Biochemist: The target is a GNAT family N-acetyltransferase from Bacteroidales, possibly just one domain of it.

Target sequence: MIRDLQEKDIPRILDIWLDSNLEAHHFISDGFWFKNLPFVETTLPQSEVYVCLFHDSIVGFIGLSDDFIEGLFVASEYRSQGIGKQLLDYVKQEHHTLKLNVYIKNMRAVDFYKRNGFHINTNFIDEQTGENNHEMIWSKRQVL

Starting nanobody, numbered sequentially along the chain: EVQLVESGGGLVQAGGSLRLSCVASGIPYEWKLNAWYRQPPGNERDWVATIINDLGLDADSVKGRFTVSRDNAKNTLYLQMNSLEPEDTATYYCWDLVYWIWGQGTLVTVSS

This is the structural model for those sequences.
Amino acid sequence: MIRDLQEKDIPRILDIWLDSNLEAHHFISDGFWFKNLPFVETTLPQSEVYVCLFHDSIVGFIGLSDDFIEGLFVASEYRSQGIGKQLLDYVKQEHHTLKLNVYIKNMRAVDFYKRNGFHINTNFIDEQTGENNHEMIWSKRQVL
Amino acid sequence: EVQLVESGGGLVQAGGSLRLSCVASGIPYEWKLNAWYRQPPGNERDWVATIINDLGLDADSVKGRFTVSRDNAKNTLYLQMNSLEPEDTATYYCWDLVYWIWGQGTLVTVSS
């Protein structure tokens, strides 16, 4: 169900990325996401990205840089089916610590990460959007 | 294969106007979600305007000066550019956001 990104996946990943950000971030101009699309298109092939498949279709993905989650996205019609948790659990296996930034107004994402063991470390303002963010952190517990 | 070809670029004086065209070819094509981007010399591509069905949205840098539209009978997407400034000098690309296909670009040069 989860595998590495392949170049053929990129159009579908861009669809999920764009739709998810436009839906989740109504407090940010749609133009911000259109402005960032070319950067995402060129960066994805060079990043650590895993995709989740359901019935041979990509339904979600997670992208990282080192221990930093750049984004976790699930196609809208497949949400609340545990796909986000599956992607998180997949990357938790190979990481001791994970960090991410999330807009405070994206309440669903904040609640999702809290339920999945992340805690708020600090707050800051995203300079590009002027919107408040949480930095959230998860750490793997040591086995005794 | 869907291909997008931009045209209508050229040299224009500041304060002038140009109309860019993007013609789709290949299979039957319908303009649904499309955008214009531009790449100034030595810089990265930057968003200009997007059309979603029949509604246009433009970037702050071109606010109110550029209008995106389409003519499905001619398989053509348009960018009307008014009150051009030297900072608008760039190669302009149309991008189909359903098929994720770029056009080849058309150069616009705005002289002071």

Structural biologist: Every structure here, and every gain, loss or tie, is computed rather than measured.

Biochemist: What does the first trial, T50G/W95R/L97K on the nanobody, do?

Structural biologist: It gives a large predicted loss. Originally, T50 in CDR2 rests on target F34, while in CDR3, W95 covers target L37, P38 and E41, and L97 meets F34 and L37. The variant cannot be placed reliably. Removing a side chain and adding two charges probably suits this largely nonpolar patch poorly.

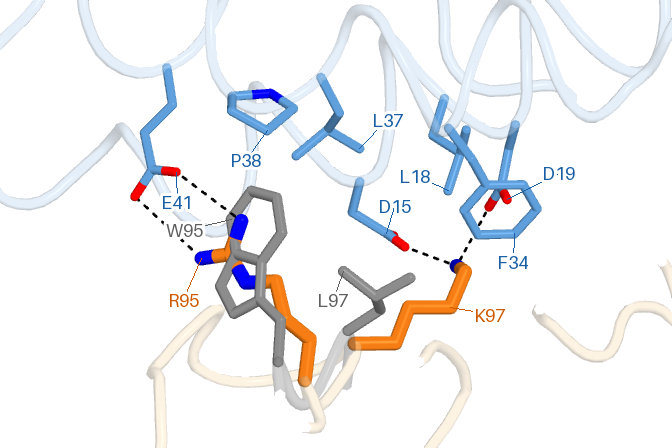
L97K and W95R near target F34, L37, P38 and E41, with old side chains gray, new ones orange and target residues blue. Throughout, dashed lines are the polar contacts of just the one model drawn; a bond that most other predictions lack is treated as absent in the text.

Biochemist: How about L55K, in CDR2?

Structural biologist: It is expected to enhance affinity, and becomes the best design so far. Neither leucine nor lysine keeps a steady hold on the target, so contacts don't explain the gain.

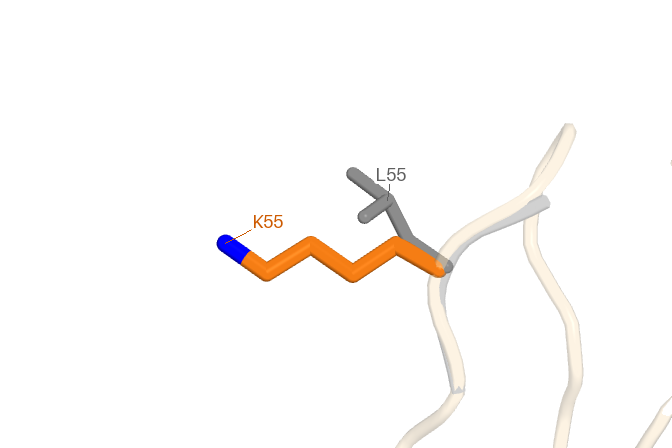
L55K, with no target residue close enough to draw.

Biochemist: Keeping K55, what happens with L33I in CDR1?

Structural biologist: Computed binding goes down sharply. Leucine lies against target F34, which isoleucine only grazes. The binder's W100 also loses hydrogen bonds to target D15 and the P11 backbone. Isoleucine branches nearer the backbone, and that shape may unsettle neighbouring contacts.

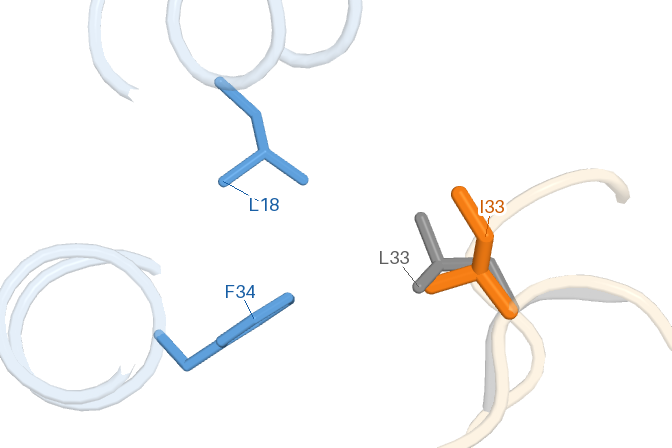
L33I beside target L18 and F34.

Biochemist: And T50L/L57S/W95Y?

Structural biologist: It comes out far behind in the prediction. T50 and L57 both sit against target F34, with L57 also reaching D30, and W95 spans L37, P38 and E41. No trustworthy binding arrangement emerges afterwards. Reshaping so much packing could be responsible, but I can't single out an edit.

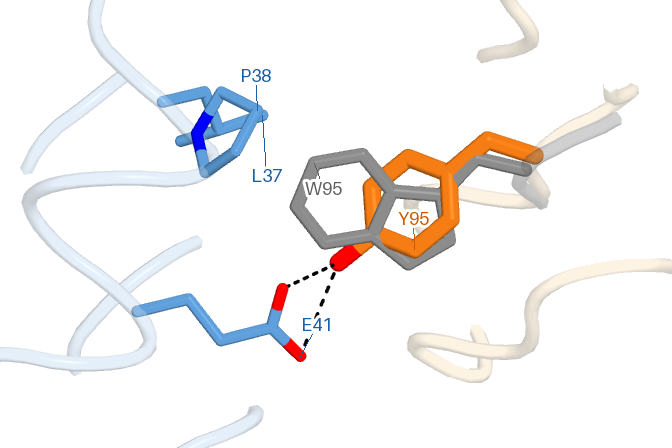
W95Y against target L37, P38 and E41.

Biochemist: What about N53K/L97M?

Structural biologist: That pair is much less likely to bind, by the model. N53 in CDR2 has no lasting contact to lose, whereas L97 lies on target F34 and L37. The variant's placement is too uncertain to show what either replacement does.

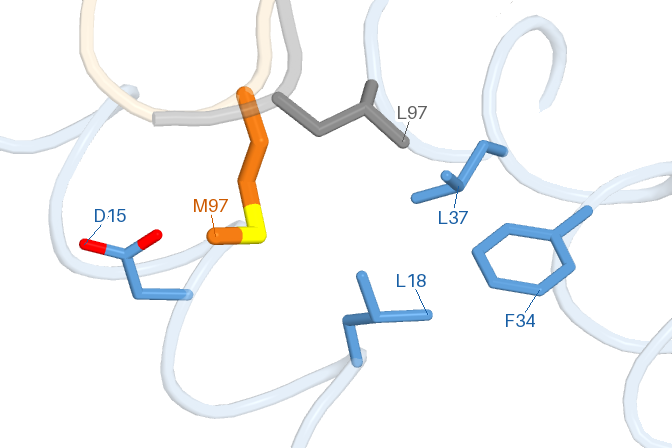
L97M laid onto the earlier design's pose, near target D15, L18, F34 and L37.

Biochemist: Suppose N53K comes with its neighbour, as I52Y/N53K?

Structural biologist: The predicted loss is large. I52 only brushes target F34, while tyrosine packs against L18, L22 and F34 and hydrogen-bonds to D19. K53 adds a salt bridge to D19. However, binder L97 leaves F34 for L14, and W100 trades its hydrogen bonds with target P11 and D15 for one with E41. Those CDR3 rearrangements may outweigh the new contacts.

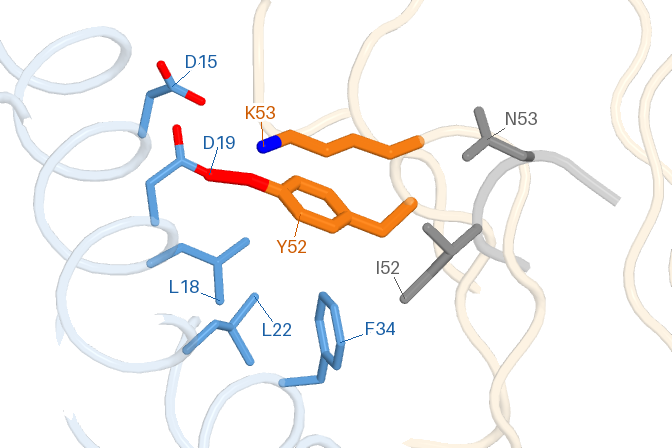
I52Y and N53K among target D15, L18, D19, L22 and F34.

Biochemist: What does I52Y/W100R give?

Structural biologist: A predicted gain, making it the best design so far. Y52 now hydrogen-bonds to target D15 and D19 and leans on L18. W100, in CDR3, lay across target P11, L14, D15 and L37; arginine instead forms salt bridges with E7 and E41 and rests on I10.

The binder shifts, bringing its K32 to target D15 and its L33 to L37, while some contacts go, including binder W102's hydrogen bond to E41. Tyrosine and arginine both suit acidic partners, and I suspect they favor the same position on the target.

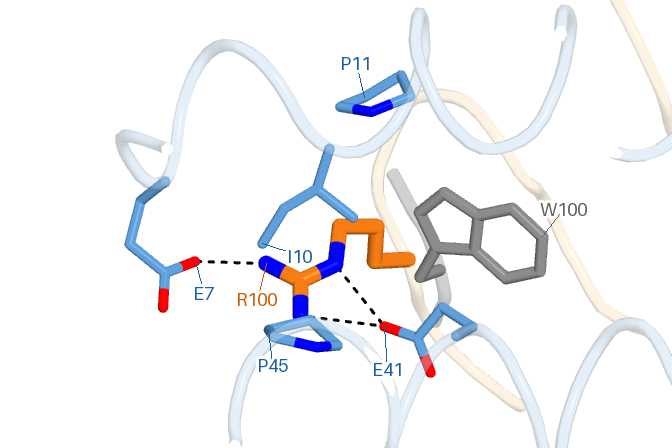
W100R near target E7, I10, P11, E41 and P45, with the old binder laid onto the new pose.

Biochemist: Building on Y52 and R100, how does K32I/D58Y/V98R fare?

Structural biologist: It is expected to reduce affinity. Isoleucine in CDR1 gives up K32's salt bridge to target D15. Position 58 in CDR2 stays out of steady contact, and R98 in CDR3 skims target P11 just as valine did. The uncompensated loss of a charge pair may matter, though the edits aren't separated.

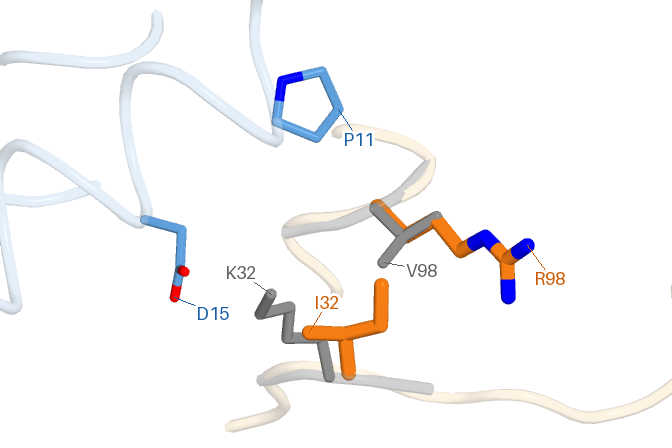
K32I and V98R near target P11 and D15.

Biochemist: And K32N/L33K/L97A?

Structural biologist: Computed binding falls a long way. N32 lets go of target D15, and K33 takes over that salt bridge but abandons leucine's packing on L37. L97, now against target P11, L14 and L37, shrinks to an alanine that hardly reaches the surface. Restoring the charge pair apparently cannot make up for the lost nonpolar contact.

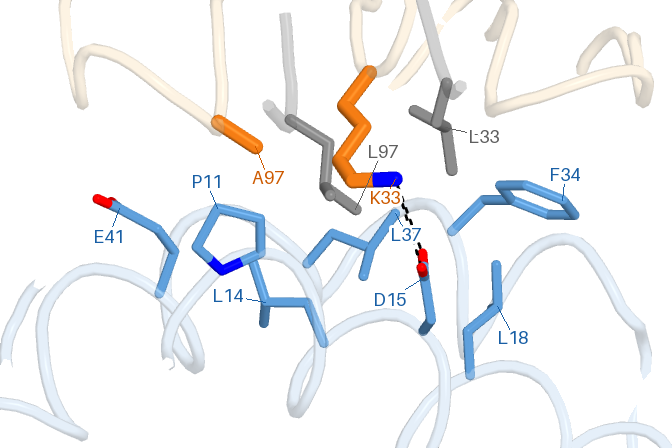
L97A and L33K near target P11, L14, D15 and L37.

Biochemist: What happens with L57Y/L97M/V98Y?

Structural biologist: It comes out ahead in the prediction and is now the best design so far. Y57 keeps leucine's contact with target F34 and extends to D30. M97 retains L14 and L37, exchanging P11 for D15, and Y98 settles on P11, which valine scarcely met. Broader coverage by two rings and a flexible methionine is a plausible reason, with credit belonging to the set.

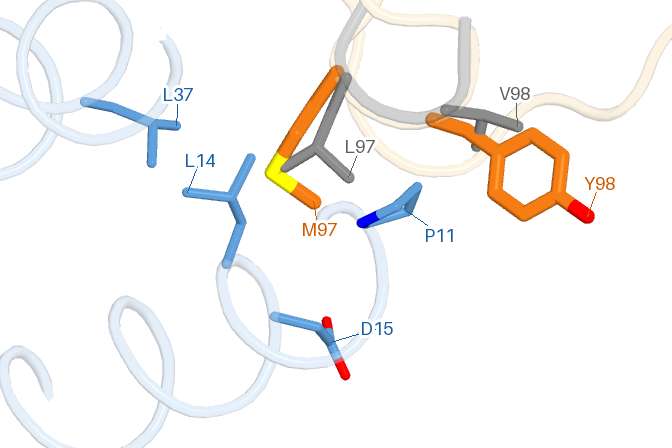
L97M and V98Y against target P11, L14, D15 and L37.

Biochemist: With those three kept, what does N53K do alone?

Structural biologist: Predicted binding is essentially unchanged, so N53 stays. Lysine makes a salt bridge to target D19 where asparagine had no regular partner. Its attraction may just offset the cost of taking both charges away from water.

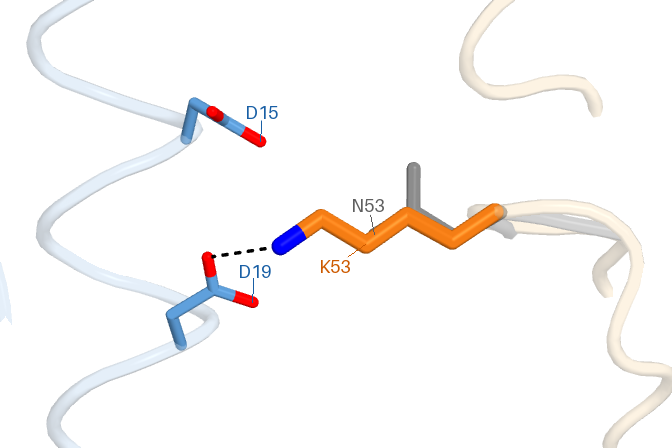
N53K beside target D15 and D19.

Biochemist: How about T50V/Y57N/R100Y?

Structural biologist: The model makes it far less likely to bind. The edits alter both T50 and Y57 on target F34, and remove the charge R100 offers to E7 and E41. Either region could matter, but the variant has no dependable pose to inspect.

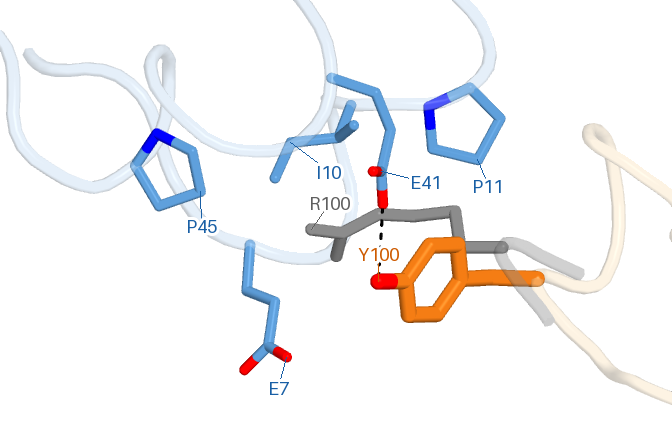
R100Y near target E7, I10, P11, E41 and P45.

Biochemist: What about P28T in CDR1?

Structural biologist: The prediction is about level, and P28 stays. Neither residue engages the target consistently. Binder Y52 swaps its hydrogen bond with target D19 for one to the D15 backbone and picks up L22, seemingly an even exchange.

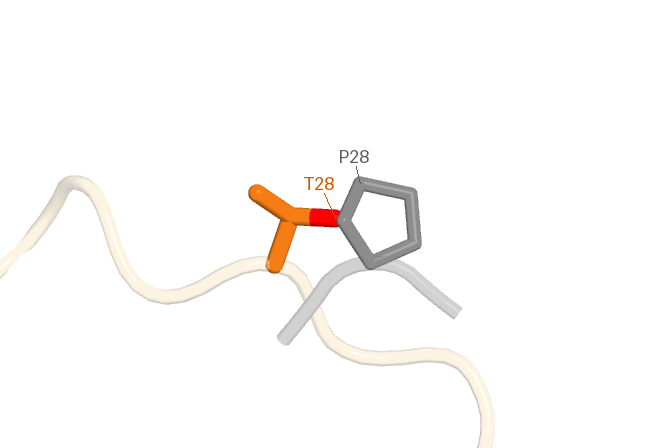
P28T, with no target residue near enough to show.

Biochemist: And next door, Y29E?

Structural biologist: Computed binding holds roughly steady, and the edit isn't kept. Position 29 has no stable target contact either way. Binder Y52 makes the same swap, M97 slips off target L37, and K32 nears the like-charged target R12, with little net effect.

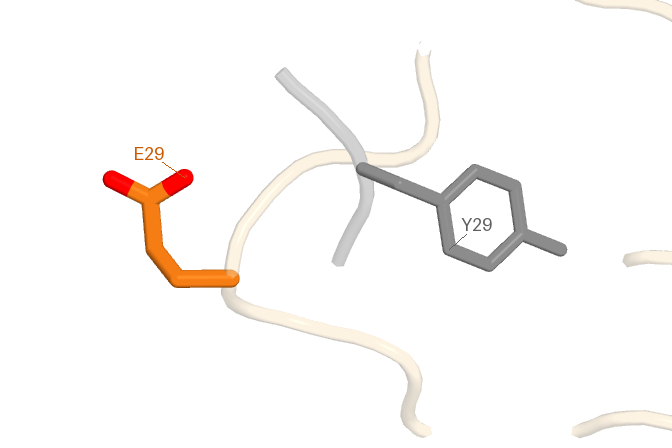
Y29E, with the old binder laid onto the new pose and no target residue close enough to draw.

Biochemist: What does K32I/N53K do?

Structural biologist: It roughly ties in the prediction, so the best design so far stands. I32 loses the salt bridge to target D15, while the previously unengaged position 53 now bridges both D15 and D19. One lysine seems able to stand in for the other, which would fit the earlier predicted loss when K32I came without a replacement partner for D15.

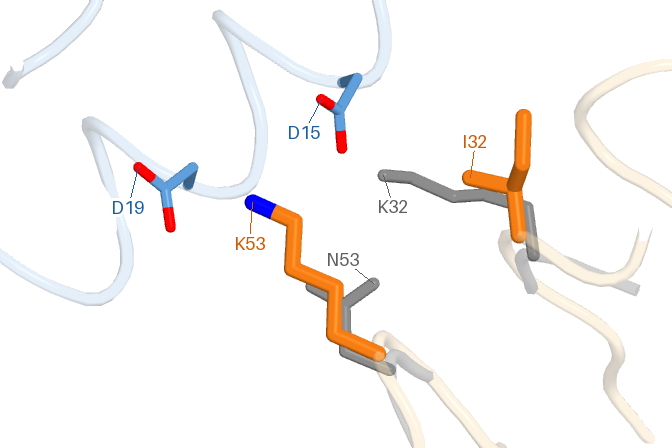
N53K and K32I near target D15 and D19.

Biochemist: How does L33I/Y52N/Y57K turn out?

Structural biologist: It is expected to reduce affinity greatly. I33 leaves target L37. N52 barely reaches D15, forfeiting tyrosine's hydrogen bonds and its packing on L18. K57 still lies on target D30 and F34 and adds a salt bridge to D30, and binder E44 pairs with target K35. Those new charge pairs seem poor compensation for the lost fit.

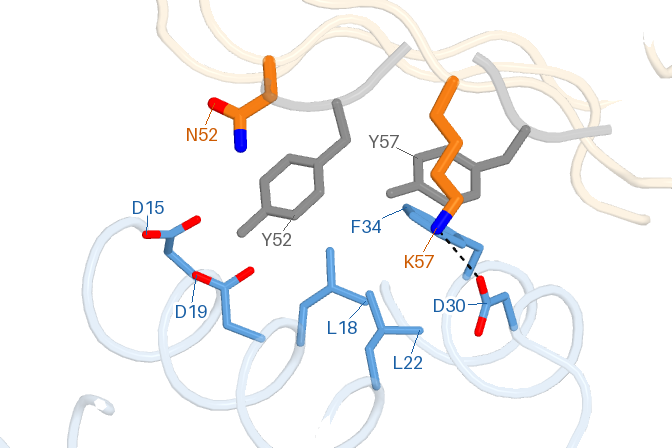
Y57K and Y52N near target D15, L18, D19, D30 and F34.

Biochemist: What if position 100 goes back, with R100W?

Structural biologist: That is a large predicted loss. Tryptophan still packs on target I10 and E41 and hydrogen-bonds to E41, but both of arginine's salt bridges disappear. This isolates position 100, and suggests that positive charge between E7 and E41 matters in this arrangement. It also fits the poor prediction for I52Y/N53K, which kept W100.

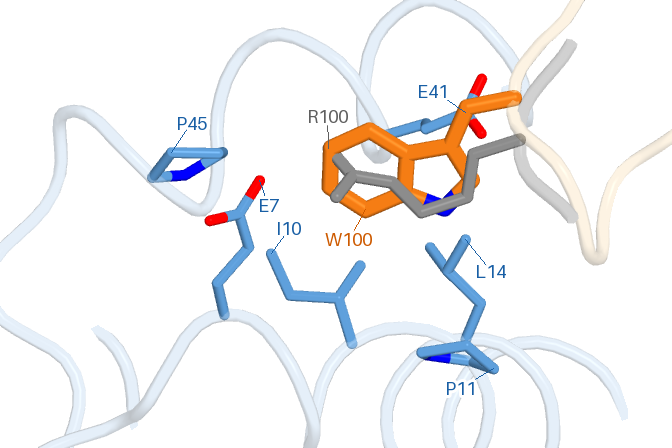
R100W near target E7, I10, L14 and E41.

Biochemist: And M97K?

Structural biologist: Computed binding goes down. Methionine lies on target L14, D15 and L37. Lysine keeps L14, and gains a salt bridge to D15 and a hydrogen bond to the P11 backbone, but loses L37. This partly nonpolar spot probably prefers an uncharged chain, especially as binder K32 already pairs with D15.

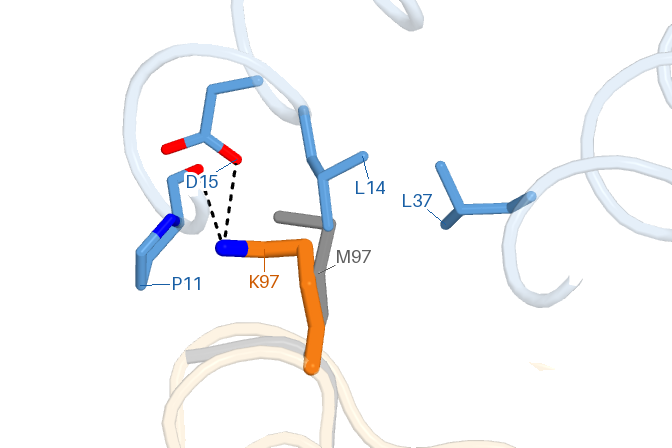
M97K among target P11, L14, D15 and L37.

Biochemist: Which design is best overall?

Structural biologist: The one carrying I52Y/L55K/L57Y/L97M/V98Y/W100R. It comes out far ahead of the start in the prediction, with a confidently modelled interface.

Final sequence: EVQLVESGGGLVQAGGSLRLSCVASGIPYEWKLNAWYRQPPGNERDWVATIYNDKGYDADSVKGRFTVSRDNAKNTLYLQMNSLEPEDTATYYCWDMYYRIWGQGTLVTVSS

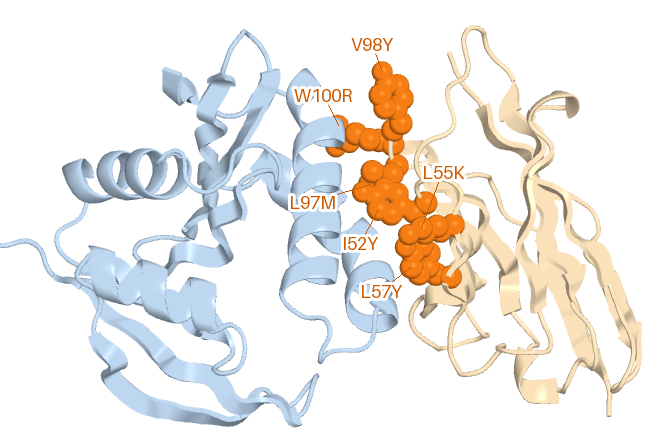
The whole final complex, target pale blue and binder pale orange, with side chains that differ from the start as orange spheres.

Biochemist: So what does this target want from a binder?

Structural biologist: The predictions favor close packing over its helical face, with polar partners for the surrounding acids. Binder W47, T50 and Y57 gather around target F34, whose backbone hydrogen-bonds to framework Y37. Binder L33, W95 and M97 cover target L37, W95 and W102 meet P38, and Y98 covers P11. Aromatic or nonpolar side chains fill most of these places, though several were never varied alone.

For the acids, the predictions favor arginine at binder position 100 facing target E7 and E41, tyrosine at 52 facing D15 and D19, and a lysine within reach of D15, from either 32 or 53. K55 is favored too, without a contact to explain it.

They argue against isoleucine at 33, lysine at 97, tryptophan at 100 alongside Y52, and changing 50 and 95 together. Above all, avoid trading packing for charge pairs, since an extra salt bridge often brings no predicted gain here.